# Mutations in a nanobody designed against an HNH endonuclease

Target, an HNH endonuclease: MDICKRYTRKVSVKNANGTSDLKCKCGSWIAHWEKYSEEEAVFCCVEGCLEEAEHGAHVVISKTGLNDPEKHFYIVPMCHKHNIQRGKEFVVNAETAFVWANKAKTCDR

Starting nanobody, numbered sequentially along the chain: DVQLQASGGGSVQAGGSLRLSCVASQNISRFYIMGWYRQVPGSQRERVALIGDDGISYAGSVEGRFTISRDNAKNSIYLQMNNLKPEDSAVYYCRAFRYFSYWGQGTQVTVSS

Predicted starting complex, target first:
Amino acid sequence: MDICKRYTRKVSVKNANGTSDLKCKCGSWIAHWEKYSEEEAVFCCVEGCLEEAEHGAHVVISKTGLNDPEKHFYIVPMCHKHNIQRGKEFVVNAETAFVWANKAKTCDR
Amino acid sequence: DVQLQASGGGSVQAGGSLRLSCVASQNISRFYIMGWYRQVPGSQRERVALIGDDGISYAGSVEGRFTISRDNAKNSIYLQMNNLKPEDSAVYYCRAFRYFSYWGQGTQVTVSS
């Protein structure tokens, strides 16, 4: 299972914040994302947004007929405005790094 | 590595105009976002204007007076600064972003009353 996944197309996600509030050993979810994506979390990943990334938001990929039958939680960088819209669906930019949110299999391992 | 060269700064009286240029060493179509930031000594660098494929964003203090633009053929972005005020005096930096940030040196803008 890849800890970090990227797609060449834009991806629909659902904001899953509030399903876990536990911190990982990385110190924050945005730090967790930077570690495993090997990228800088500078801008919000939501299509059309030019706001700075302030949070590592929990998301699930919202697609009919996905090849992800277990529906893992991922971390993506979001601005405050998008991060607080729990349960909302957004389209994120192509090549957005999806970092697995499983602490036992990532930063606590 | 990406190199950014900012130019066009100078001294101008309040109410005047300046146009900043930032030339990239690589094709700027590769960057998700480019933009301008400014810094006064002793303060943090602050966002002035950003341009991406899907939009433009301005800081509230410059909206209506500054215009950011992009010319892919010249590998450049520009900042047209109109109705300049003394509080616009700062070093202006350009930034290009894809996965990581790249910064230009900076160009001094001084607005006298």

All structures and effects on binding described here were computed by a structure prediction model, not measured in the laboratory.

## 1. Tyr32→Phe/Arg95→Lys

In the starting nanobody, Tyr32 of CDR1 grazed target Ala94 and Glu95, while Arg95 of CDR3 lay at the edge of target Val42 and Phe43. The mutant was predicted to bind more weakly, so the starting design remained the running best. It could not be placed reliably on the target, and the loss could not be assigned to either mutation.

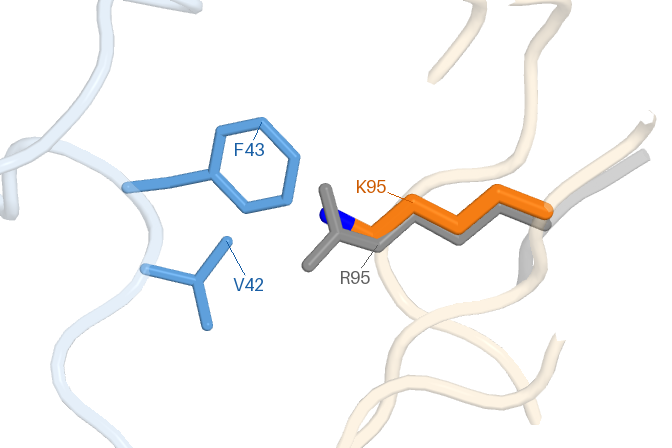
Arg95→Lys beside target Val42 and Phe43, with the old side chain in gray, the new one in orange and target residues in blue. Dashes in these pictures mark polar contacts in a single prediction; some don't hold up in repeat predictions, and the text doesn't count them.

## 2. Tyr99→His

Tyr99 of CDR3 packed against target Glu39 and formed a backbone-to-backbone hydrogen bond with target Glu40. Predicted affinity was essentially unchanged, and the mutation was not kept. Histidine preserved the backbone bond, hydrogen-bonded to target Glu39 and packed against both Glu39 and Glu95, apparently an even trade for the larger ring.

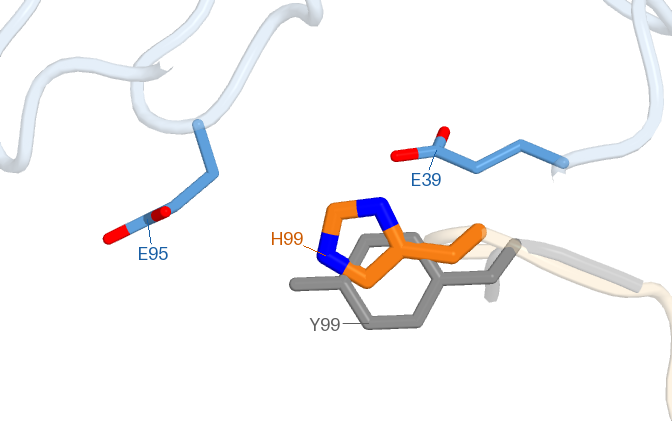
Tyr99→His with target Glu39 and Glu95.

## 3. Gly55→Ser/Phe100→Arg

Gly55 of CDR2 made marginal contact with target Leu50, and Phe100 of CDR3 rested on target Glu38, Glu39 and Glu40. The pair produced a predicted gain and became the running best.

Ser55 packed against target Leu50, whereas Arg100 found no stable partner. Elsewhere, binder Tyr32 gained packing with target Asn93 and a hydrogen bond to the Ala94 backbone, and binder Asp54 no longer sat near the like-charged target Glu47. Binder Ser57 and Tyr99 lost their packing with target Leu50 and Glu39, respectively. A positive charge may suit this acidic region better than a phenyl ring, although neither mutation was tested alone.

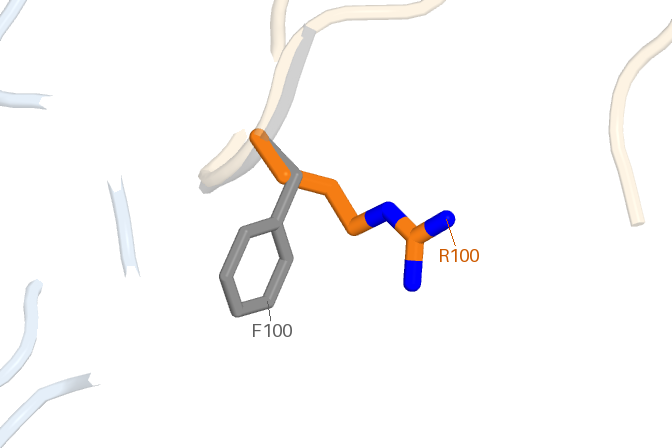
Phe100→Arg, with the old binder overlaid on the new pose and no target residue near enough to draw.

## 4. Ile33→Phe/Ser55→Gly/Tyr99→Trp

Ile33 of CDR1 packed against target Phe43 and Leu50, Ser55 against the same leucine, and Tyr99 against target Glu95. Predicted affinity fell sharply, and the mutant was discarded. No dependable binding pose emerged. The larger aromatics may have crowded the interface, but their effect was inseparable from the loss of serine.

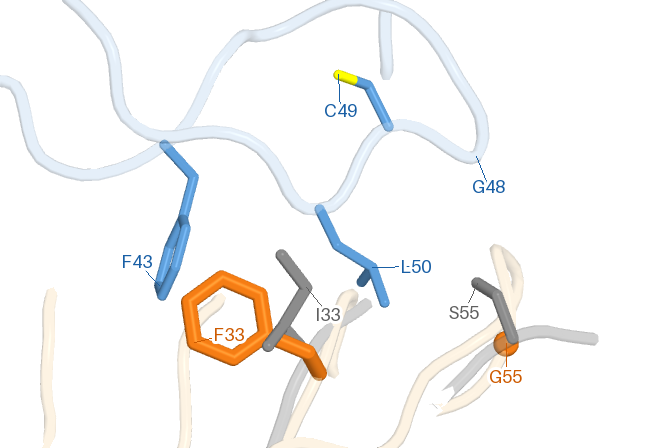
Ile33→Phe/Ser55→Gly overlaid on the earlier pose, with target Phe43, Gly48, Cys49 and Leu50.

## 5. Tyr32→Trp/Phe97→Leu

Binder Tyr32 lay against target Asn93 and hydrogen-bonded to the Ala94 backbone, while Phe97 of CDR3 met target Phe43. A large predicted loss followed, and neither mutation was retained. The binding mode became uncertain. Removing the tyrosine hydroxyl or the ring-to-ring contact at position 97 could each have contributed.

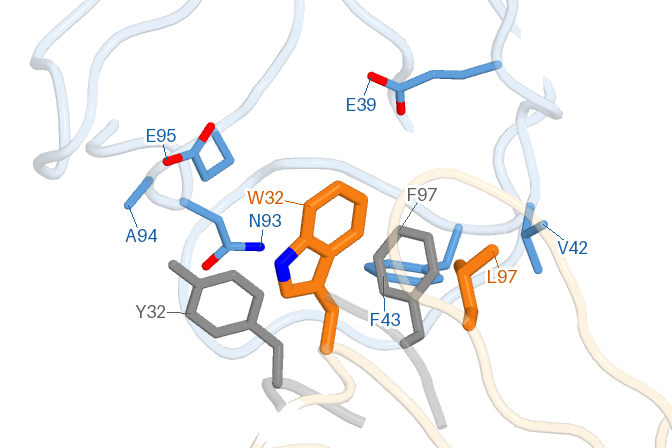
Tyr32→Trp/Phe97→Leu among target residues including Val42, Phe43, Asn93 and Ala94.

## 6. Arg98→Asn/Ser101→Arg

In CDR3, Arg98 formed a salt bridge with target Glu95, and Ser101 brushed target Val42. This mutant was predicted to bind far more weakly and was set aside. Without a trustworthy pose, the broken salt bridge and the added bulk at position 101 remained only possible causes.

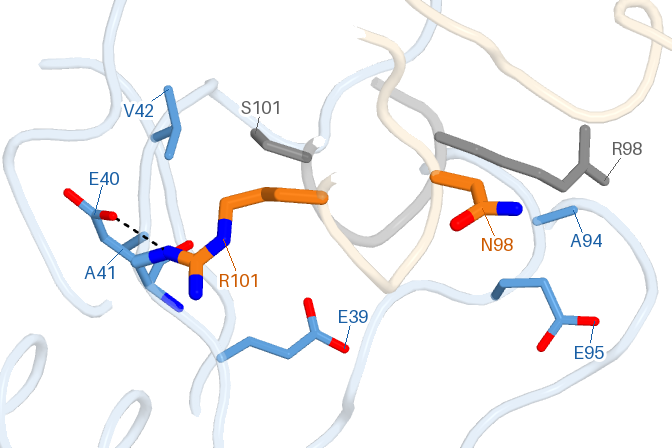
Arg98→Asn/Ser101→Arg near target residues including Glu39, Glu40, Val42 and Glu95.

## 7. Ser57→Glu

Ser57 of CDR2 only just reached target Leu50. The mutation left predicted affinity about level, and serine was kept. Glu57 lay near the like-charged target Glu51, so any repulsion was presumably mild or offset.

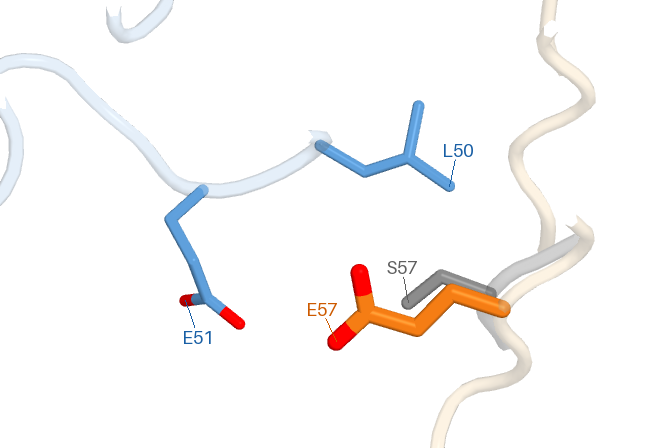
Ser57→Glu with target Leu50 and Glu51.

## 8. Ser55→Phe/Arg95→Lys

In the running best, Ser55 packed against target Leu50 and Arg95 against target Val42 and Phe43. Predicted affinity dropped steeply, and the mutant was rejected. Its placement on the target was unreliable. Lys95 had also appeared in mutant 1, suggesting that arginine's flat guanidinium group suits this surface better, although bulk at position 55 may have added to the loss.

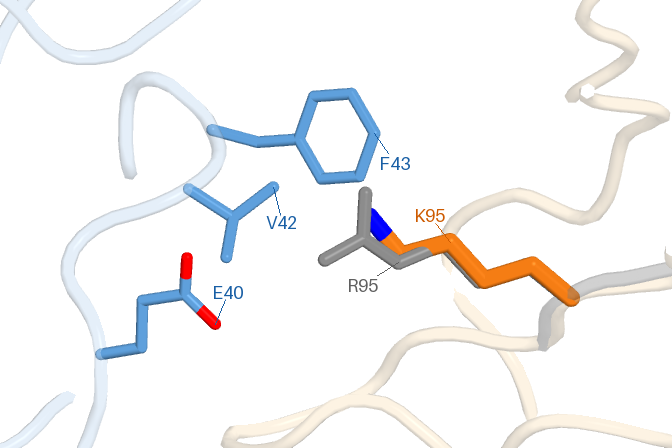
Arg95→Lys overlaid on the earlier pose, with target Glu40, Val42 and Phe43.

## 9. Tyr32→Ser/Leu50→Asp/Ile56→Trp

Binder Tyr32 engaged target Asn93 and Ala94. In CDR2, binder Leu50 rested on target Phe43, and Ile56 skimmed the target's own Leu50. The result was a large predicted loss, leaving the running best unchanged. No clear pose was obtained. Placing a carboxylate against target Phe43 was a plausible cost, but the three mutations were not separated.

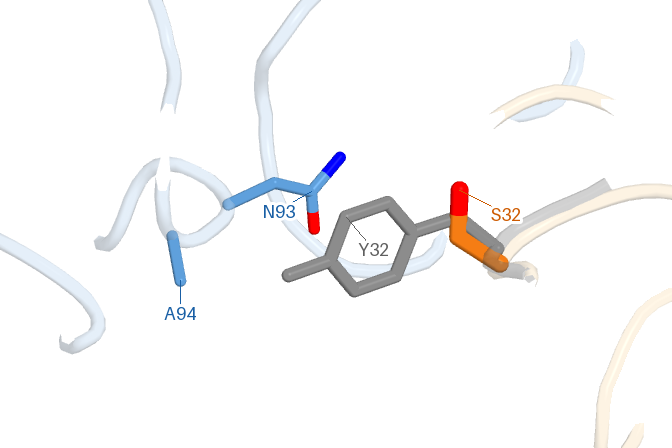
Tyr32→Ser overlaid on the earlier pose, with target Asn93 and Ala94.

## 10. Tyr99→Arg

Tyr99 of the running best packed against target Glu95. With arginine there, the nanobody was predicted to bind more tightly and became the new running best.

Arg99 formed salt bridges with target Glu39 and Glu95, made a backbone-to-backbone hydrogen bond with Glu40, and packed against Arg6 and Glu39. Binder Ser57 regained contact with target Leu50, while binder Arg100 packed against target Glu40 and the Ser101 backbone hydrogen-bonded to it. A long cationic side chain reaching both carboxylates probably outweighed repulsion from target Arg6. Histidine, shorter and mostly neutral, had made no such bridges in mutant 2.

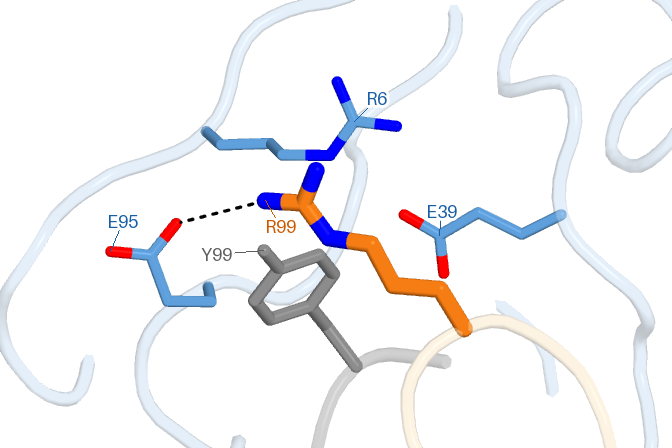
Tyr99→Arg with target Arg6, Glu39 and Glu95.

## 11. Ser55→Asn/Ser57→Gly

Both CDR2 serines lay against target Leu50. Replacing them had little predicted effect, and both were retained. Asn55 hydrogen-bonded to the target Gly48 backbone and packed against Gly48 and Leu50, and binder Arg95 gained packing with target Val42. Gly57 kept only a glancing contact with target Leu50, so small gains and losses may have cancelled.

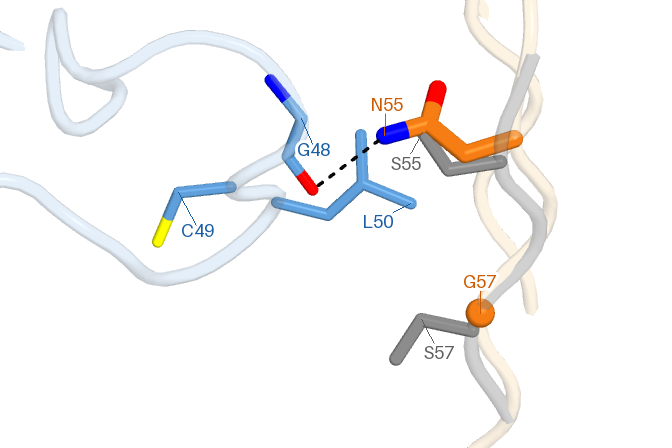
Ser55→Asn/Ser57→Gly beside target Gly48, Cys49 and Leu50.

## 12. Ser55→Gly/Arg99→Tyr/Arg100→Tyr

Ser55 contacted target Leu50, Arg99 bridged target Glu39 and Glu95, and Arg100 leaned on target Glu40. Predicted affinity fell markedly, and the mutant was dropped. Tyr99 kept the backbone bond to target Glu40 and packed against Glu39 and Glu95 without salt bridges. Tyr100 packed against target Glu38 and hydrogen-bonded to its backbone, while Gly55 scarcely reached target Leu50. Lost charge pairing was a likely contributor, consistent with mutant 10.

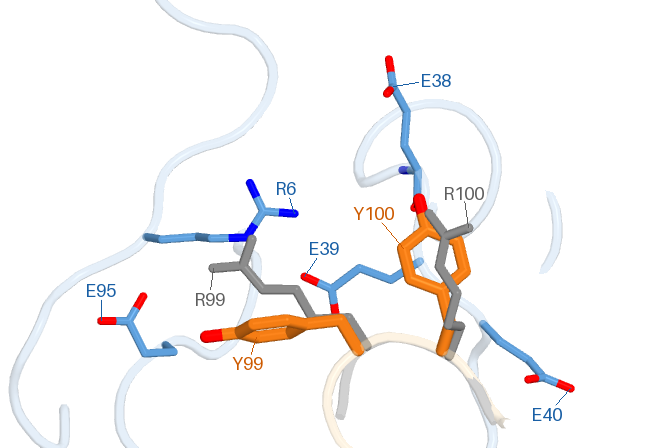
Arg99→Tyr/Arg100→Tyr with target Arg6, Glu38, Glu39, Glu40 and Glu95.

## 13. Ser55→Asn

Binder Ser55, which rested on target Leu50, was here changed alone. There was neither a clear predicted gain nor a loss, and serine stayed. Asn55 maintained the packing and added a hydrogen bond to the target Gly48 backbone, which perhaps only replaced a bond to water.

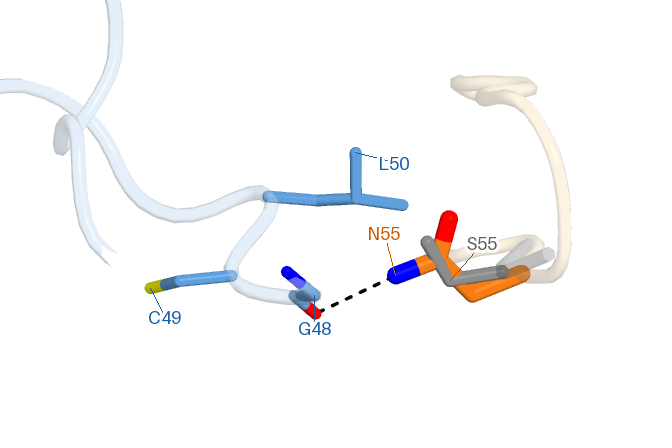
Ser55→Asn with target Gly48, Cys49 and Leu50.

## 14. Leu50→Phe/Ser101→Arg

Binder Leu50 packed against target Phe43 and Leu50, and Ser101 hydrogen-bonded to target Glu40 through both backbone and side chain. The mutant was predicted to bind much more weakly and was not carried forward. It had no well-defined pose, and either larger residue may have fitted poorly. Arg101 had also accompanied the large loss in mutant 6, hinting that fit matters more than charge there.

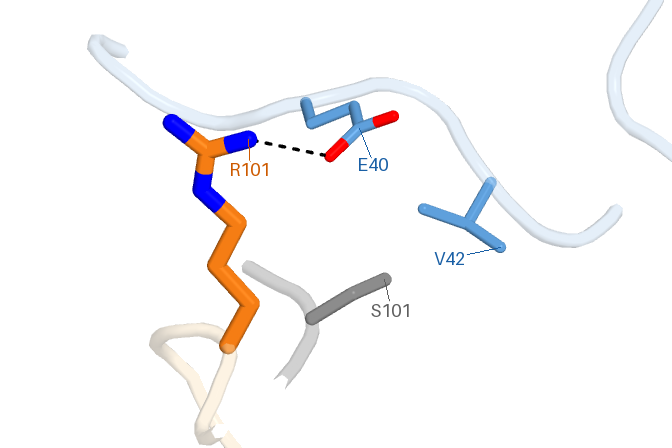
Ser101→Arg beside target Glu40 and Val42.

## 15. Arg100→Lys

Arg100 of CDR3 lay against target Glu40. Predicted affinity held roughly steady, and arginine remained in the running best. Lysine made the same contact, suggesting that either long, positive side chain could serve.

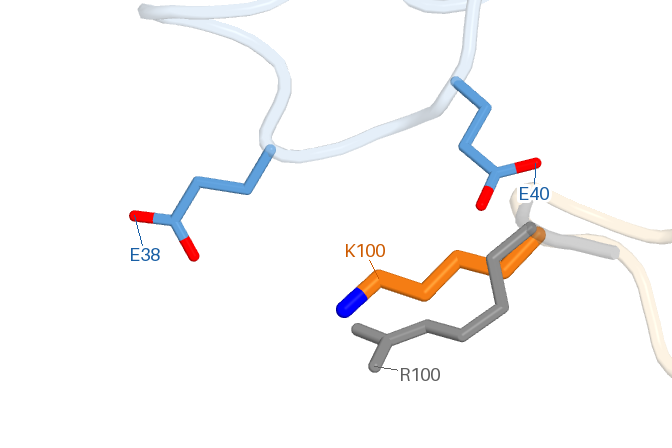
Arg100→Lys with target Glu38 and Glu40.

## 16. Leu50→Ala

Binder Leu50 covered the hydrophobic pair of target Phe43 and Leu50. Shortening it caused a predicted loss, so leucine was kept. Ala50 retained only faint contact with target Leu50, and binder Tyr32 lost its packing with target Asn93. A methyl group was probably too small to cover this patch.

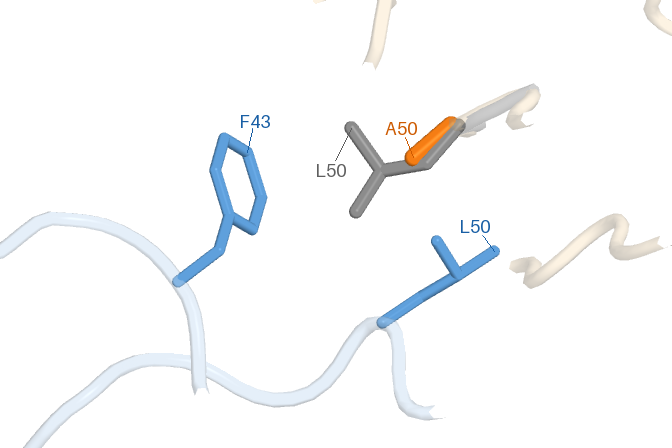
Binder Leu50→Ala facing target Phe43 and Leu50.

## 17. Tyr32→Arg/Ile33→Val/Asp54→Thr

Tyr32 packed against and hydrogen-bonded to target Asn93, Ile33 met target Phe43 and Leu50, and Asp54 of CDR2 had no consistent partner. Predicted affinity rose, making this mutant the running best.

Arg32 stayed against target Asn93 and hydrogen-bonded to the Cys44 backbone. Val33 preserved the hydrophobic contacts, and Thr54 grazed target Gly48. The new hydrogen bond and a more positive charge opposite an acidic surface may both have helped, but no single mutation could be credited.

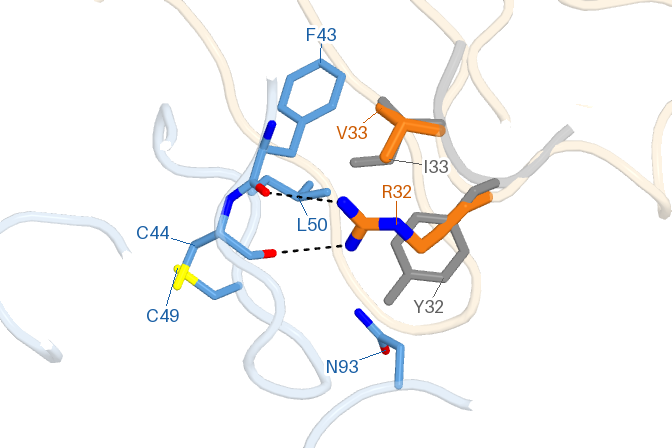
Tyr32→Arg/Ile33→Val with target Phe43, Cys44, Cys49, Leu50 and Asn93.

## 18. Thr54→Asp/Ser55→Asn

Thr54 lightly touched target Gly48, while Ser55 now hydrogen-bonded to that residue's backbone and packed against target Leu50. The mutant was predicted to bind about as tightly and was not adopted. Asp54 made no lasting contact, and Asn55 reproduced the serine's interactions with added packing against target Gly48. This suggested that removing Asp54 had not been the main source of the preceding gain.

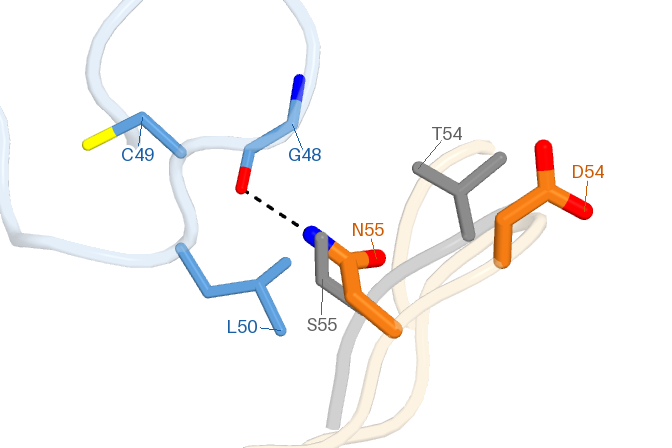
Thr54→Asp/Ser55→Asn near target Gly48, Cys49 and Leu50.

## 19. Asp53→Glu/Phe97→His

Asp53 of CDR2 had no persistent target contact, whereas Phe97 packed against target Val42 and Phe43. Predicted affinity hardly moved, and the running best stood. Glu53 brushed target Lys10, and His97 preserved the packing, implying that a more polar ring could fill this position. Binder Ser55 lost its packing with target Leu50, and Ser101 its side-chain bond to target Glu40, without evident net cost.

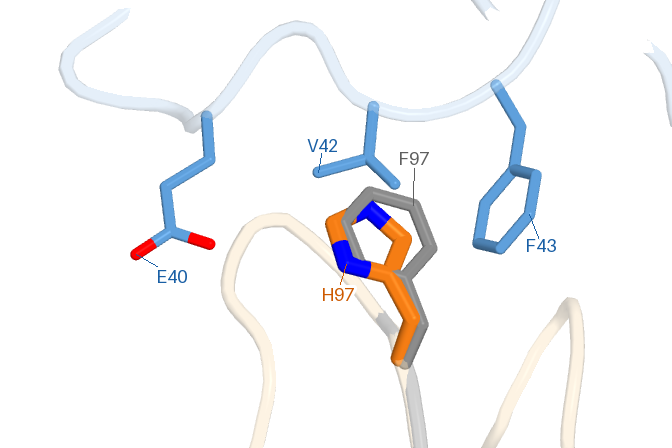
Phe97→His with target Glu40, Val42 and Phe43.

## Final design and predicted preferences

The overall best was mutant 17, which carried Tyr32→Arg/Ile33→Val/Asp54→Thr/Gly55→Ser/Tyr99→Arg/Phe100→Arg. It was predicted to bind far more tightly than the starting nanobody, through a confidently modelled interface with the target's loops.

Final sequence: DVQLQASGGGSVQAGGSLRLSCVASQNISRFRVMGWYRQVPGSQRERVALIGDTSISYAGSVEGRFTISRDNAKNSIYLQMNNLKPEDSAVYYCRAFRRRSYWGQGTQVTVSS

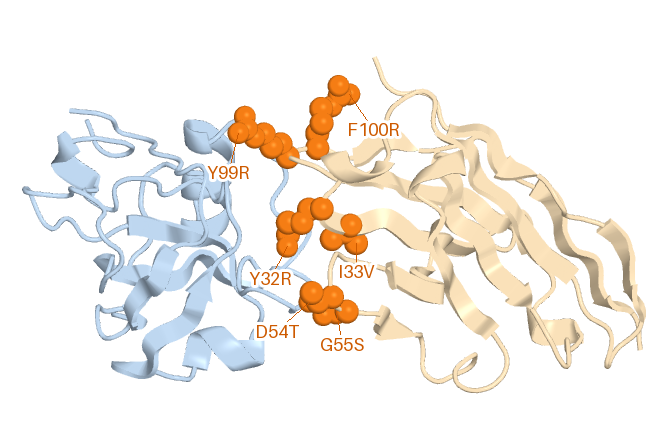
The final complex, with the target in pale blue, the binder in pale orange and side chains that differ from the start as orange spheres.

The predictions favored hydrophobic cover over target Val42, Phe43 and Leu50. On the binder, this meant valine or isoleucine at 33, leucine at 50 and a ring such as phenylalanine or histidine at 97, with Arg95 alongside. At the acidic patch they favored binder Arg99 between target Glu39 and Glu95, arginine or lysine at 100, and a small, hydrogen-bonding serine at 101 against target Glu40. Serine or asparagine at binder position 55 could bond to the target backbone, as could Arg32, while positions 53, 54 and 57 tolerated the changes tried.

The predictions disfavored shortening binder Leu50 to alanine and leaving position 99 uncharged. Aspartate at 50, large aromatics at 33, 50, 55 or 56, lysine at 95, leucine at 97, asparagine at 98, arginine at 101, and phenylalanine, tryptophan or serine at 32 also accompanied predicted losses. These were tested only in combination, so the case for avoiding each was less certain.